Interviewer: The antibody Fv covers a largely helical, aromatic-rich surface of a Bacillaceae phospholipase, along with neighbouring loops.

The target sequence is: MPRKRKDRRIRRPGFCVFPGYRYCGPGCSGPGEPINAVDAACRAHDECYRIKKDYCACDRAFLKRLKKLQTPETQEGRHAHTLYQYMKVQKTFTCF

The starting Fv is: VH: DVQLVESGGGLVQPGGSRKLSCAASGFTPGFYFDHWVRQAPEKGLEWVAYIPSTTGRAYYADTVKGRFTISRDNPKNTLFLQMTSLRSEDTAMYYCARLPFDPETGFLSDYVWGAGTTVTVSS VL: DIQLTQSPASLAVSLGQRVTISCRASESVLKDGNNYLQWYQQKPGQPPKLLIYAASKLASGVPARFSGSGSGTDFSLNIHPVEEDDIAMYFCQQLAKPPLTFGGGTKLEIK

Predicted complex (target, then binder):
Amino acid sequence: MPRKRKDRRIRRPGFCVFPGYRYCGPGCSGPGEPINAVDAACRAHDECYRIKKDYCACDRAFLKRLKKLQTPETQEGRHAHTLYQYMKVQKTFTCF
Amino acid sequence: DVQLVESGGGLVQPGGSRKLSCAASGFTPGFYFDHWVRQAPEKGLEWVAYIPSTTGRAYYADTVKGRFTISRDNPKNTLFLQMTSLRSEDTAMYYCARLPFDPETGFLSDYVWGAGTTVTVSS
Amino acid sequence: DIQLTQSPASLAVSLGQRVTISCRASESVLKDGNNYLQWYQQKPGQPPKLLIYAASKLASGVPARFSGSGSGTDFSLNIHPVEEDDIAMYFCQQLAKPPLTFGGGTKLEIK
Repeated sequence: MPRKRKDRRIRRPGFCVFPGYRYCGPGCSGPGEPINAVDAACRAHDECYRIKKDYCACDRAFLKRLKKLQTPETQEGRHAHTLYQYMKVQKTFTCF
Repeated sequence: DVQLVESGGGLVQPGGSRKLSCAASGFTPGFYFDHWVRQAPEKGLEWVAYIPSTTGRAYYADTVKGRFTISRDNPKNTLFLQMTSLRSEDTAMYYCARLPFDPETGFLSDYVWGAGTTVTVSS
Repeated sequence: DIQLTQSPASLAVSLGQRVTISCRASESVLKDGNNYLQWYQQKPGQPPKLLIYAASKLASGVPARFSGSGSGTDFSLNIHPVEEDDIAMYFCQQLAKPPLTFGGGTKLEIK
């Protein structure tokens, strides 16, 4: 066997909070390019947490990006809204 | 039907360790906040630890900080509480609780609790 | 830390009467227009059950005879009419900031 296991088709849709996303959620860390602007915002937030120790600043920046992406008109915009509302609660903990 | 089931409790000596598990089933994929809450015999509720379902960090009560670690195994939909340096004051029923997030209200609308698992710290 | 003071610590009432339980926070739990205050019912030998979230919103499956009110630092849980099934401990909890503290509880009994 390619020593390898036949794991080249590993996808982790069950770890991501939205179907098809690659960076939104714990254990949702790629690979590949973000599928949309919301997914790109998630990747940037993940990287902010990895690099900086100021989680409050990371959450505030994430909320700012998500706020601009919200719209009822598209699925991406509705995903942005859902994540925005959730992150407002999380920010209360990181920025208290 | 959503369900949380705790396990891993029991009798342990002071200074010992225990790892509690909380298996979640029946939940749709989504946003939630997972907690451990404890209740000493005939006493009130004490929040112990919290972890969000997104990328975020865990939070701990001062009484357990440095001794307990909350974690999650997302493929198995299981929450853990690793307890070390146990003291008699840690004797309690330990509940896991999951708070599914309702994005329509922007609020934490349904709180599901397990039945609990008892940890007794005694010589 | 935000301390929550519940009153009364216990009370006994007749069936059909109105009960009001107070929860006072040492600092505001109002953040971004939302009150991060919840109410729970706990019967002996059972885990807590959510009654009210966001100070005033009724949790799924909870009878309309339960209601919550208040904002900022002063909150109330109201039960009317009281039924025998309501014999329990009642707790408030704040979710505004860690530690996510609970009130000391209120024991409700039927005369």

How should I read the comparisons?

Designer: Every structure and effect on binding here is computed, so treat each as a plausible guess rather than a measurement. H: and L: mark the antibody's heavy and light chains, target residues have no prefix, and numbering is sequential along each chain. Each mutant is built from and compared with the incumbent, the best design so far.

Interviewer: What does H:Phe31→Ser + H:Phe101→Leu do?

Designer: H:Phe31, in CDR-H1, lies against Val17, Phe18, Thr82, Leu83 and Tyr86, while H:Phe101, in CDR-H3, meets Gln85 and Tyr86. The mutant is predicted to bind worse. No reliable binding geometry emerges, but removing both rings probably leaves this mostly hydrophobic patch poorly covered.

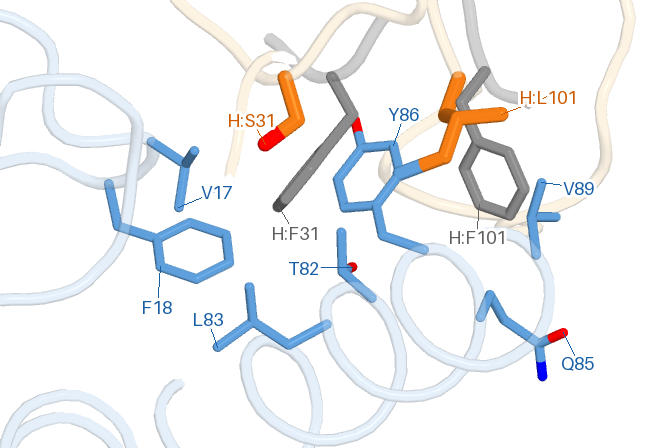
H:Phe31→Ser + H:Phe101→Leu near Phe18, Gln85 and Tyr86, with old side chains gray, new ones orange and target residues blue. Dashes in these pictures mark polar contacts in a single prediction; only those that persist from model to model count as bonds in the text.

Interviewer: And H:Phe31→Asn + H:Phe101→Thr + L:Asp32→Tyr?

Designer: The same rings change, along with a CDR-L1 aspartate that grazes Lys91. This is a predicted loss. The Fv's placement is uncertain, though small polar side chains are presumably poor substitutes for aromatic packing around Tyr86.

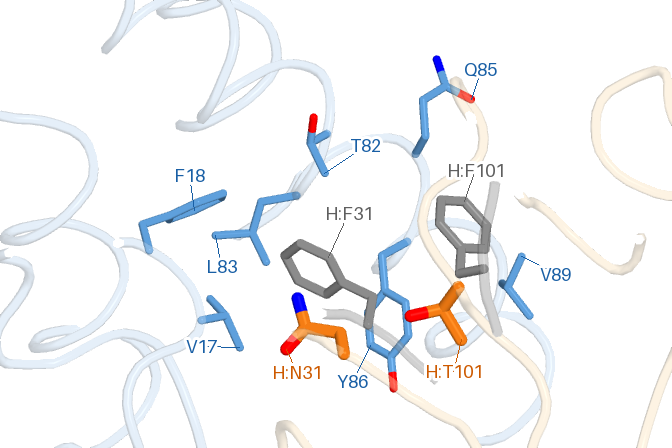
H:Phe31→Asn + H:Phe101→Thr overlaid on the incumbent's pose, near Phe18, Gln85 and Tyr86.

Interviewer: What about H:Phe31→Gly + H:Leu108→Asp?

Designer: H:Phe31 bridges a target loop and helix, whereas H:Leu108 in CDR-H3 has no consistent contact. The pair is predicted to weaken binding, leaving no dependable pose. Glycine offers no side chain to fill the space, and aspartate might disturb CDR-H3 itself.

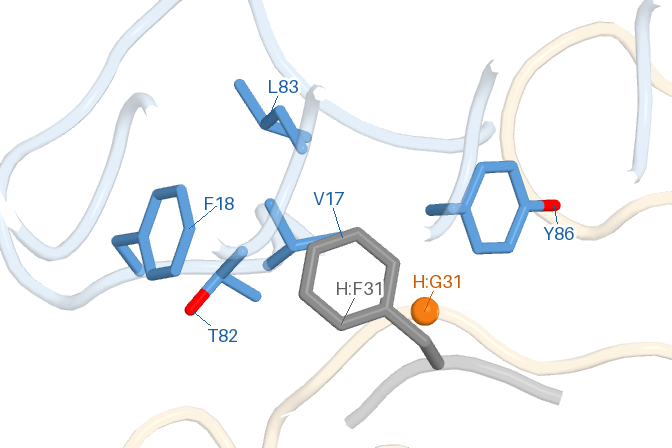
H:Phe31→Gly beside Val17, Phe18 and Leu83.

Interviewer: How does H:Phe31→Trp + H:Tyr32→Val + L:Ala96→Leu fare?

Designer: Next to the H:Phe31 patch, H:Tyr32 hydrogen-bonds to Tyr86 through its backbone. L:Ala96, in CDR-L3, brushes Thr92. Predicted binding is worse, and the new contacts are unresolved. Tryptophan may be too bulky here, although either companion substitution could be responsible.

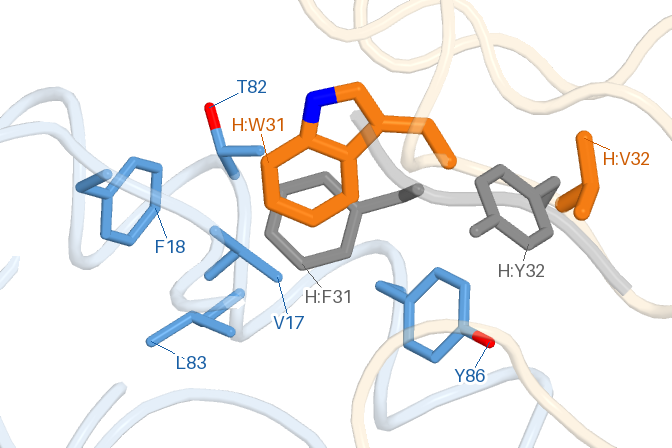
H:Phe31→Trp + H:Tyr32→Val beside Phe18, Leu83 and Tyr86.

Interviewer: And H:Phe31→Asp + H:Gly56→Leu + L:Pro98→Tyr?

Designer: Besides the ring on the hydrophobic patch, this replaces a CDR-H2 glycine skimming Tyr49 and Gln90, and a CDR-L3 proline resting on Phe93 and Phe96. The result is a predicted loss with no settled placement. Burying aspartate's charge among nonpolar residues is a likely cost.

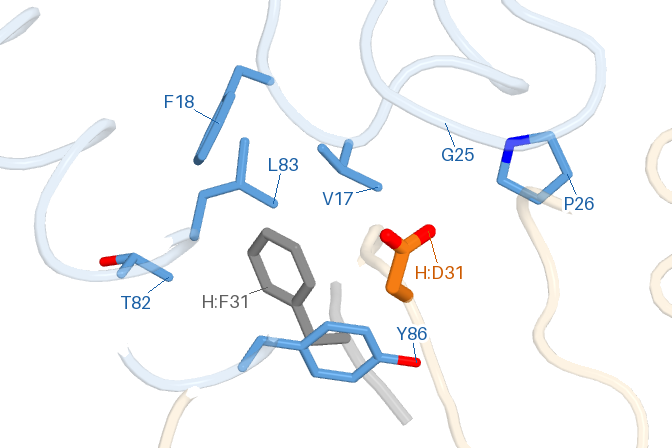
H:Phe31→Asp superimposed on the incumbent's pose, near Val17, Phe18 and Leu83.

Interviewer: What happens with H:Ser53→Val + H:Tyr59→Ile + L:Leu95→Lys?

Designer: In CDR-H2, the H:Ser53 backbone hydrogen-bonds to Tyr86, and H:Tyr59 lies against Phe93 and bonds to its backbone. L:Leu95, in CDR-L3, lightly contacts Thr92 and Phe93. These substitutions are predicted to weaken binding. The pose is unclear, but losing tyrosine's hydroxyl and adding charge near Phe93 could both hurt.

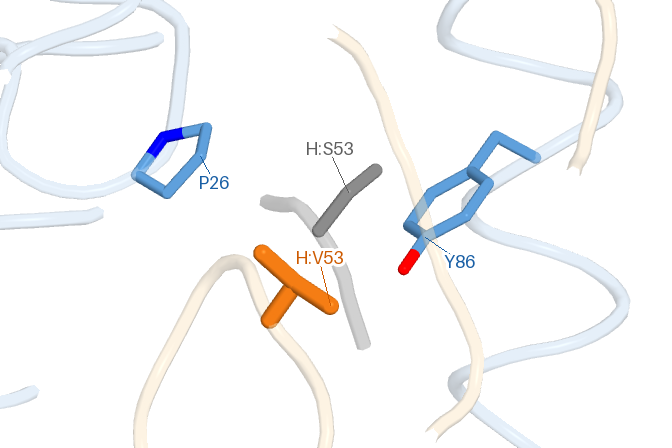
H:Ser53→Val with Pro26 and Tyr86.

Interviewer: What about H:Gly106→His + L:Pro98→Leu?

Designer: H:Gly106, in CDR-H3, just reaches Gln85 and Val89, and L:Pro98 sits on Phe93 and Phe96. This is a large predicted gain, and the mutant becomes the incumbent. Histidine packs against Gln85, while leucine keeps contact with Phe93 and adds a backbone-to-backbone hydrogen bond with it. Proline lacks an amide hydrogen, so replacing it plausibly enables that bond, though neither substitution is tested alone. Elsewhere, H:Phe33 and H:Tyr50 pick up Gln90, while H:Thr54 and H:Thr55 lose hydrogen bonds to Gln90 and Asp46, respectively.

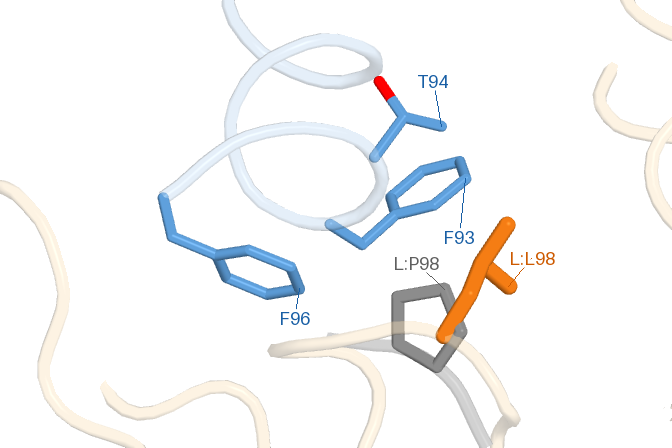
L:Pro98→Leu beside Phe93, Thr94 and Phe96.

Interviewer: How does H:Phe31→Asn + H:Arg57→Asn + H:Glu104→Leu compare?

Designer: H:Phe31 still covers its patch, H:Arg57 in CDR-H2 lies along Tyr49 and Tyr55, and H:Glu104 in CDR-H3 hydrogen-bonds to His81. The mutant is predicted to bind far worse. It finds no convincing pose, perhaps because all the heavy-chain binding loops lose useful side chains together.

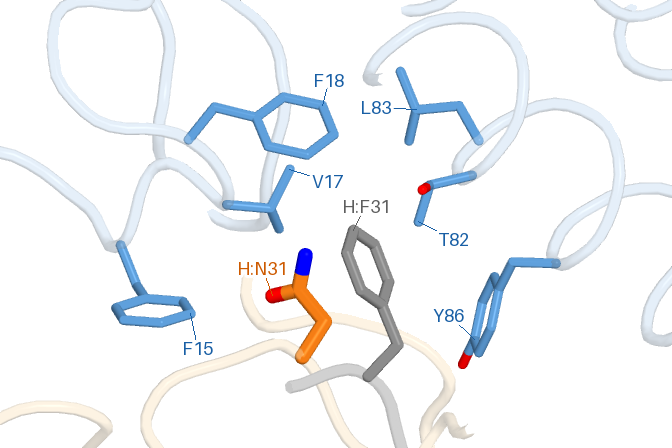
H:Phe31→Asn overlaid on the incumbent's pose, near Phe18, Leu83 and Tyr86.

Interviewer: And H:Ser53→Ile + H:Thr54→Ser + L:Leu95→Val?

Designer: H:Ser53 touches and bonds to Tyr86. H:Thr54 contacts Tyr86 and Met87 and shares a backbone hydrogen bond with Gly25, while L:Leu95 grazes Phe93. The predicted loss is large. Trimming threonine and leucine may loosen packing, but without a trustworthy pose the cause stays open.

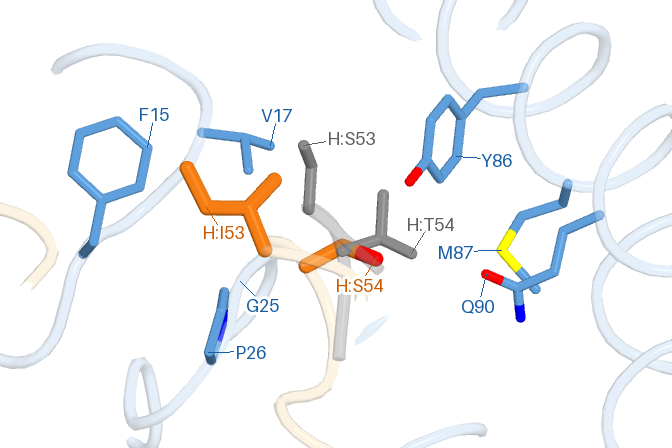
H:Ser53→Ile + H:Thr54→Ser placed on the incumbent's pose, near Gly25, Tyr86 and Met87.

Interviewer: What does H:Phe31→Thr + H:His106→Asp + L:Leu98→Phe do?

Designer: The old residues engage the hydrophobic patch, Gln85 and Phe93, respectively. Binding is predicted to weaken greatly. Threonine retains only Tyr86, and phenylalanine touches Phe93 without the backbone bond. Salt bridges appear from H:Asp106 to Lys88 and from L:Asp32 to Lys91, but apparently cannot repay those losses.

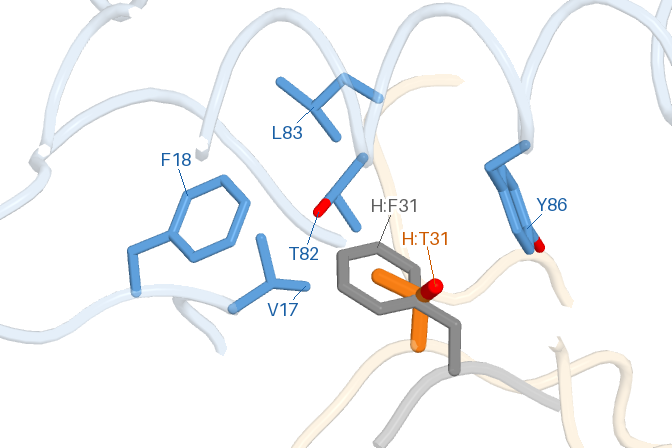
H:Phe31→Thr with Val17, Phe18 and Tyr86.

Interviewer: What about H:Ser53→Pro + L:Lys97→Arg?

Designer: H:Ser53 bonds to Tyr86, and L:Lys97 in CDR-L3 leans on Phe96. This mutant is predicted to bind worse. Arginine keeps Phe96, but proline touches Tyr86 without the hydrogen bond. The pose shifts, H:Tyr32 also loses its bond to Tyr86, and H:Phe31 leaves Phe18 and Thr82. Proline's missing amide hydrogen is a plausible trigger.

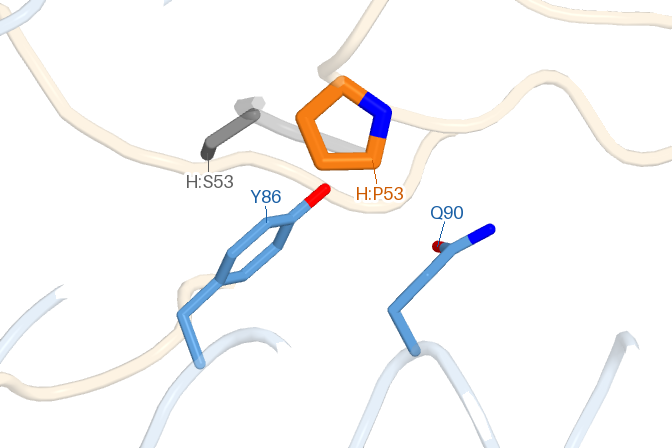
H:Ser53→Pro beside Tyr86 and Gln90.

Interviewer: And H:Ser53→Ile + H:Pro103→Ala?

Designer: The serine on Tyr86 changes alongside a CDR-H3 proline that skims His81, Thr82 and Gln85. Predicted binding is essentially unchanged, so the incumbent stays. Isoleucine preserves the Tyr86 contacts and reaches Phe15, while alanine settles against Thr82. The bond comes from the backbone, which may be why isoleucine is tolerated in this combination.

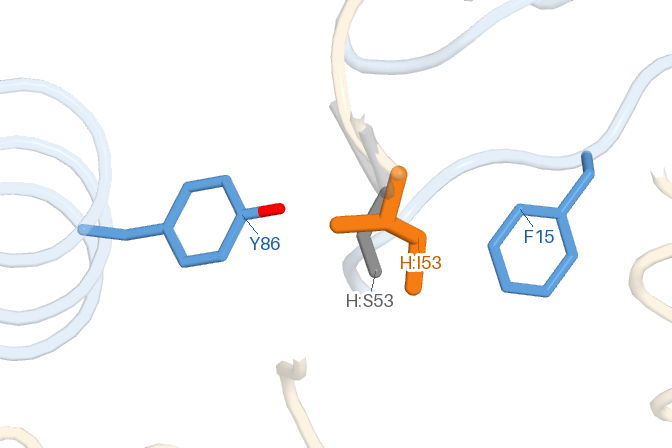
H:Ser53→Ile with Phe15 and Tyr86.

Interviewer: How does H:Gly30→Pro + H:Gly56→Asn + L:Ala96→Leu fare?

Designer: H:Gly30, in CDR-H1, has no lasting contact. H:Gly56 brushes Pro26, and L:Ala96 brushes Thr92 and Phe93. The combination is predicted to strengthen binding and becomes the incumbent. Proline now rests on Phe15 and Val17, and asparagine on Pro26, while leucine remains peripheral. Added packing, and perhaps a stiffer CDR-H1, seem to outweigh L:Lys31 leaving Thr92 and sitting near the similarly charged Lys91. Their individual contributions cannot be separated.

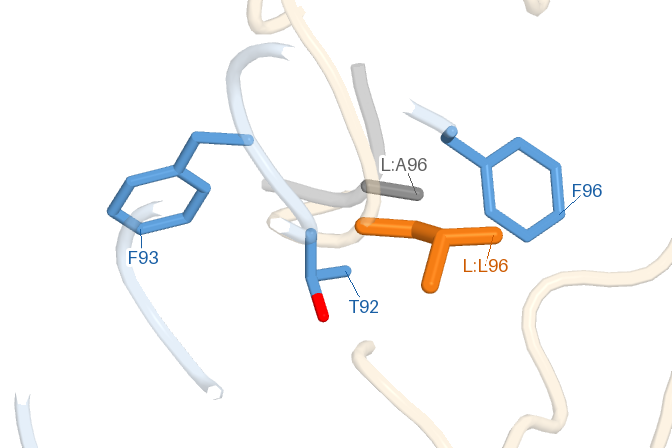
L:Ala96→Leu beside Thr92, Phe93 and Phe96.

Interviewer: What happens with H:Phe31→Gln + H:Tyr50→Arg + H:Ser53→Asn?

Designer: H:Phe31 and H:Ser53 both contact Tyr86, and H:Tyr50 in CDR-H2 lies against Gln90 and Phe93. A large predicted loss follows, with no well-defined complex. Exchanging aromatic rings for polar or charged groups probably undermines both hydrophobic regions.

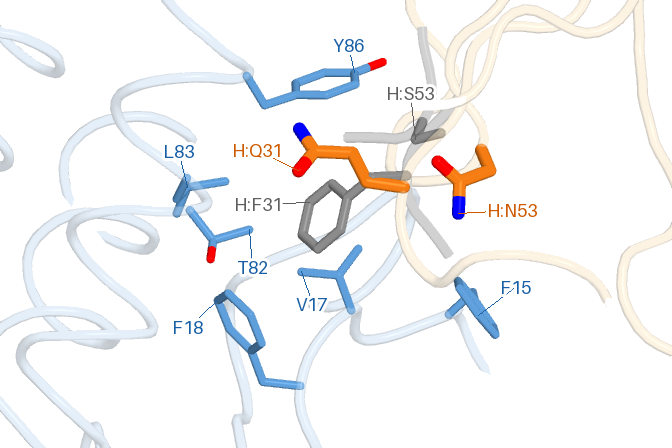
H:Phe31→Gln + H:Ser53→Asn superimposed on the incumbent's pose, near Phe15, Phe18 and Tyr86.

Interviewer: And H:Ser53→Ile + H:Thr55→Gly + H:Arg57→Gln?

Designer: Within CDR-H2, serine holds Tyr86, threonine grazes Pro26 and Tyr49, and arginine rests on Tyr55. The mutant is predicted to bind much worse. Yet isoleucine keeps the Tyr86 bond and adds Val17, and glutamine contacts Tyr49 and hydrogen-bonds to Tyr55, with glycine only marginally engaged. Elsewhere, H:Pro30 loses Phe15, H:Phe31 loses Leu83 and H:Pro52 loses Tyr86. That loosening may matter, but the contacts do not readily explain so large a drop.

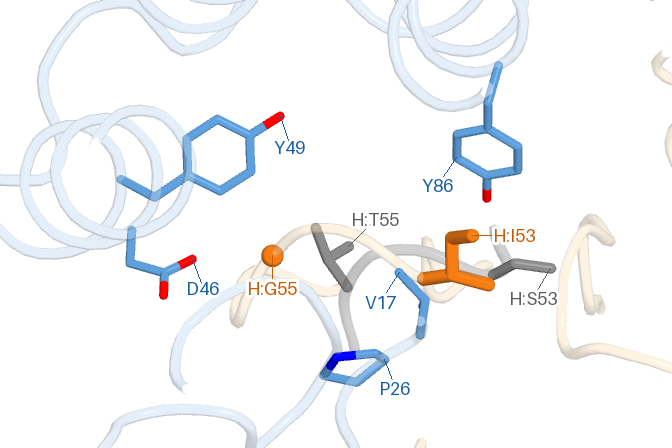
H:Ser53→Ile + H:Thr55→Gly with Val17, Pro26, Asp46 and Tyr86.

Interviewer: What about H:Ser53→Ile + L:Lys31→Tyr + L:Lys97→Arg?

Designer: Serine bonds to Tyr86, both lysines touch Phe96, and L:Lys31, in CDR-L1, sits near Lys91. This is a predicted loss. The substituted positions keep Tyr86 and Phe96, tyrosine hydrogen-bonds to Lys91 and contacts Thr92, and L:Asp32 pairs with Lys88. However, H:Pro30 again loses Phe15 and H:Pro52 loses Tyr86, suggesting that the new polar contacts do not compensate for looser heavy-chain packing.

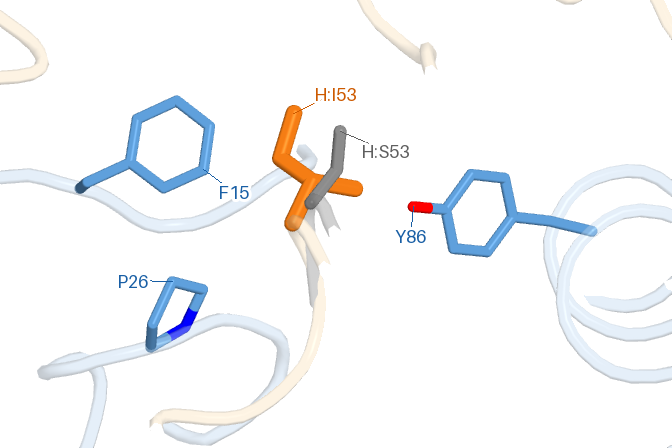
H:Ser53→Ile beside Phe15, Pro26 and Tyr86.

Interviewer: Which design is best overall?

Designer: The incumbent carrying H:Gly30→Pro + H:Gly56→Asn + H:Gly106→His + L:Ala96→Leu + L:Pro98→Leu. It is predicted to bind far better than the starting Fv, with a confidently modelled interface.

Its sequence is: VH: DVQLVESGGGLVQPGGSRKLSCAASGFTPPFYFDHWVRQAPEKGLEWVAYIPSTTNRAYYADTVKGRFTISRDNPKNTLFLQMTSLRSEDTAMYYCARLPFDPETHFLSDYVWGAGTTVTVSS VL: DIQLTQSPASLAVSLGQRVTISCRASESVLKDGNNYLQWYQQKPGQPPKLLIYAASKLASGVPARFSGSGSGTDFSLNIHPVEEDDIAMYFCQQLLKLPLTFGGGTKLEIK

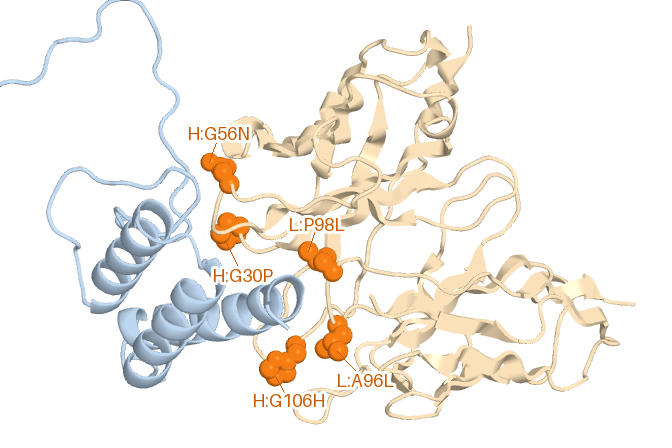
The whole final complex, with the target pale blue, the binder pale orange and side chains that differ from the start as orange spheres.

Interviewer: What does this target want from a binder?

Designer: The predictions favor hydrophobic packing around Tyr86 and Phe93, secured by backbone hydrogen bonds. That means aromatic rings at H:31, H:33, H:50 and H:101, and a backbone able to donate a hydrogen bond at H:53 and L:98, where serine and leucine serve. Every mutant replacing H:Phe31 is a predicted loss, although each carries other substitutions too.

Around that core, the predictions favor combinations that give glycine positions something to pack with: proline at H:30 against Phe15 and Val17, asparagine at H:56 against Pro26, and histidine at H:106 against Gln85. They argue against small or polar residues at H:31, proline at H:53, and trading central packing for salt bridges or hydrogen bonds at the rim.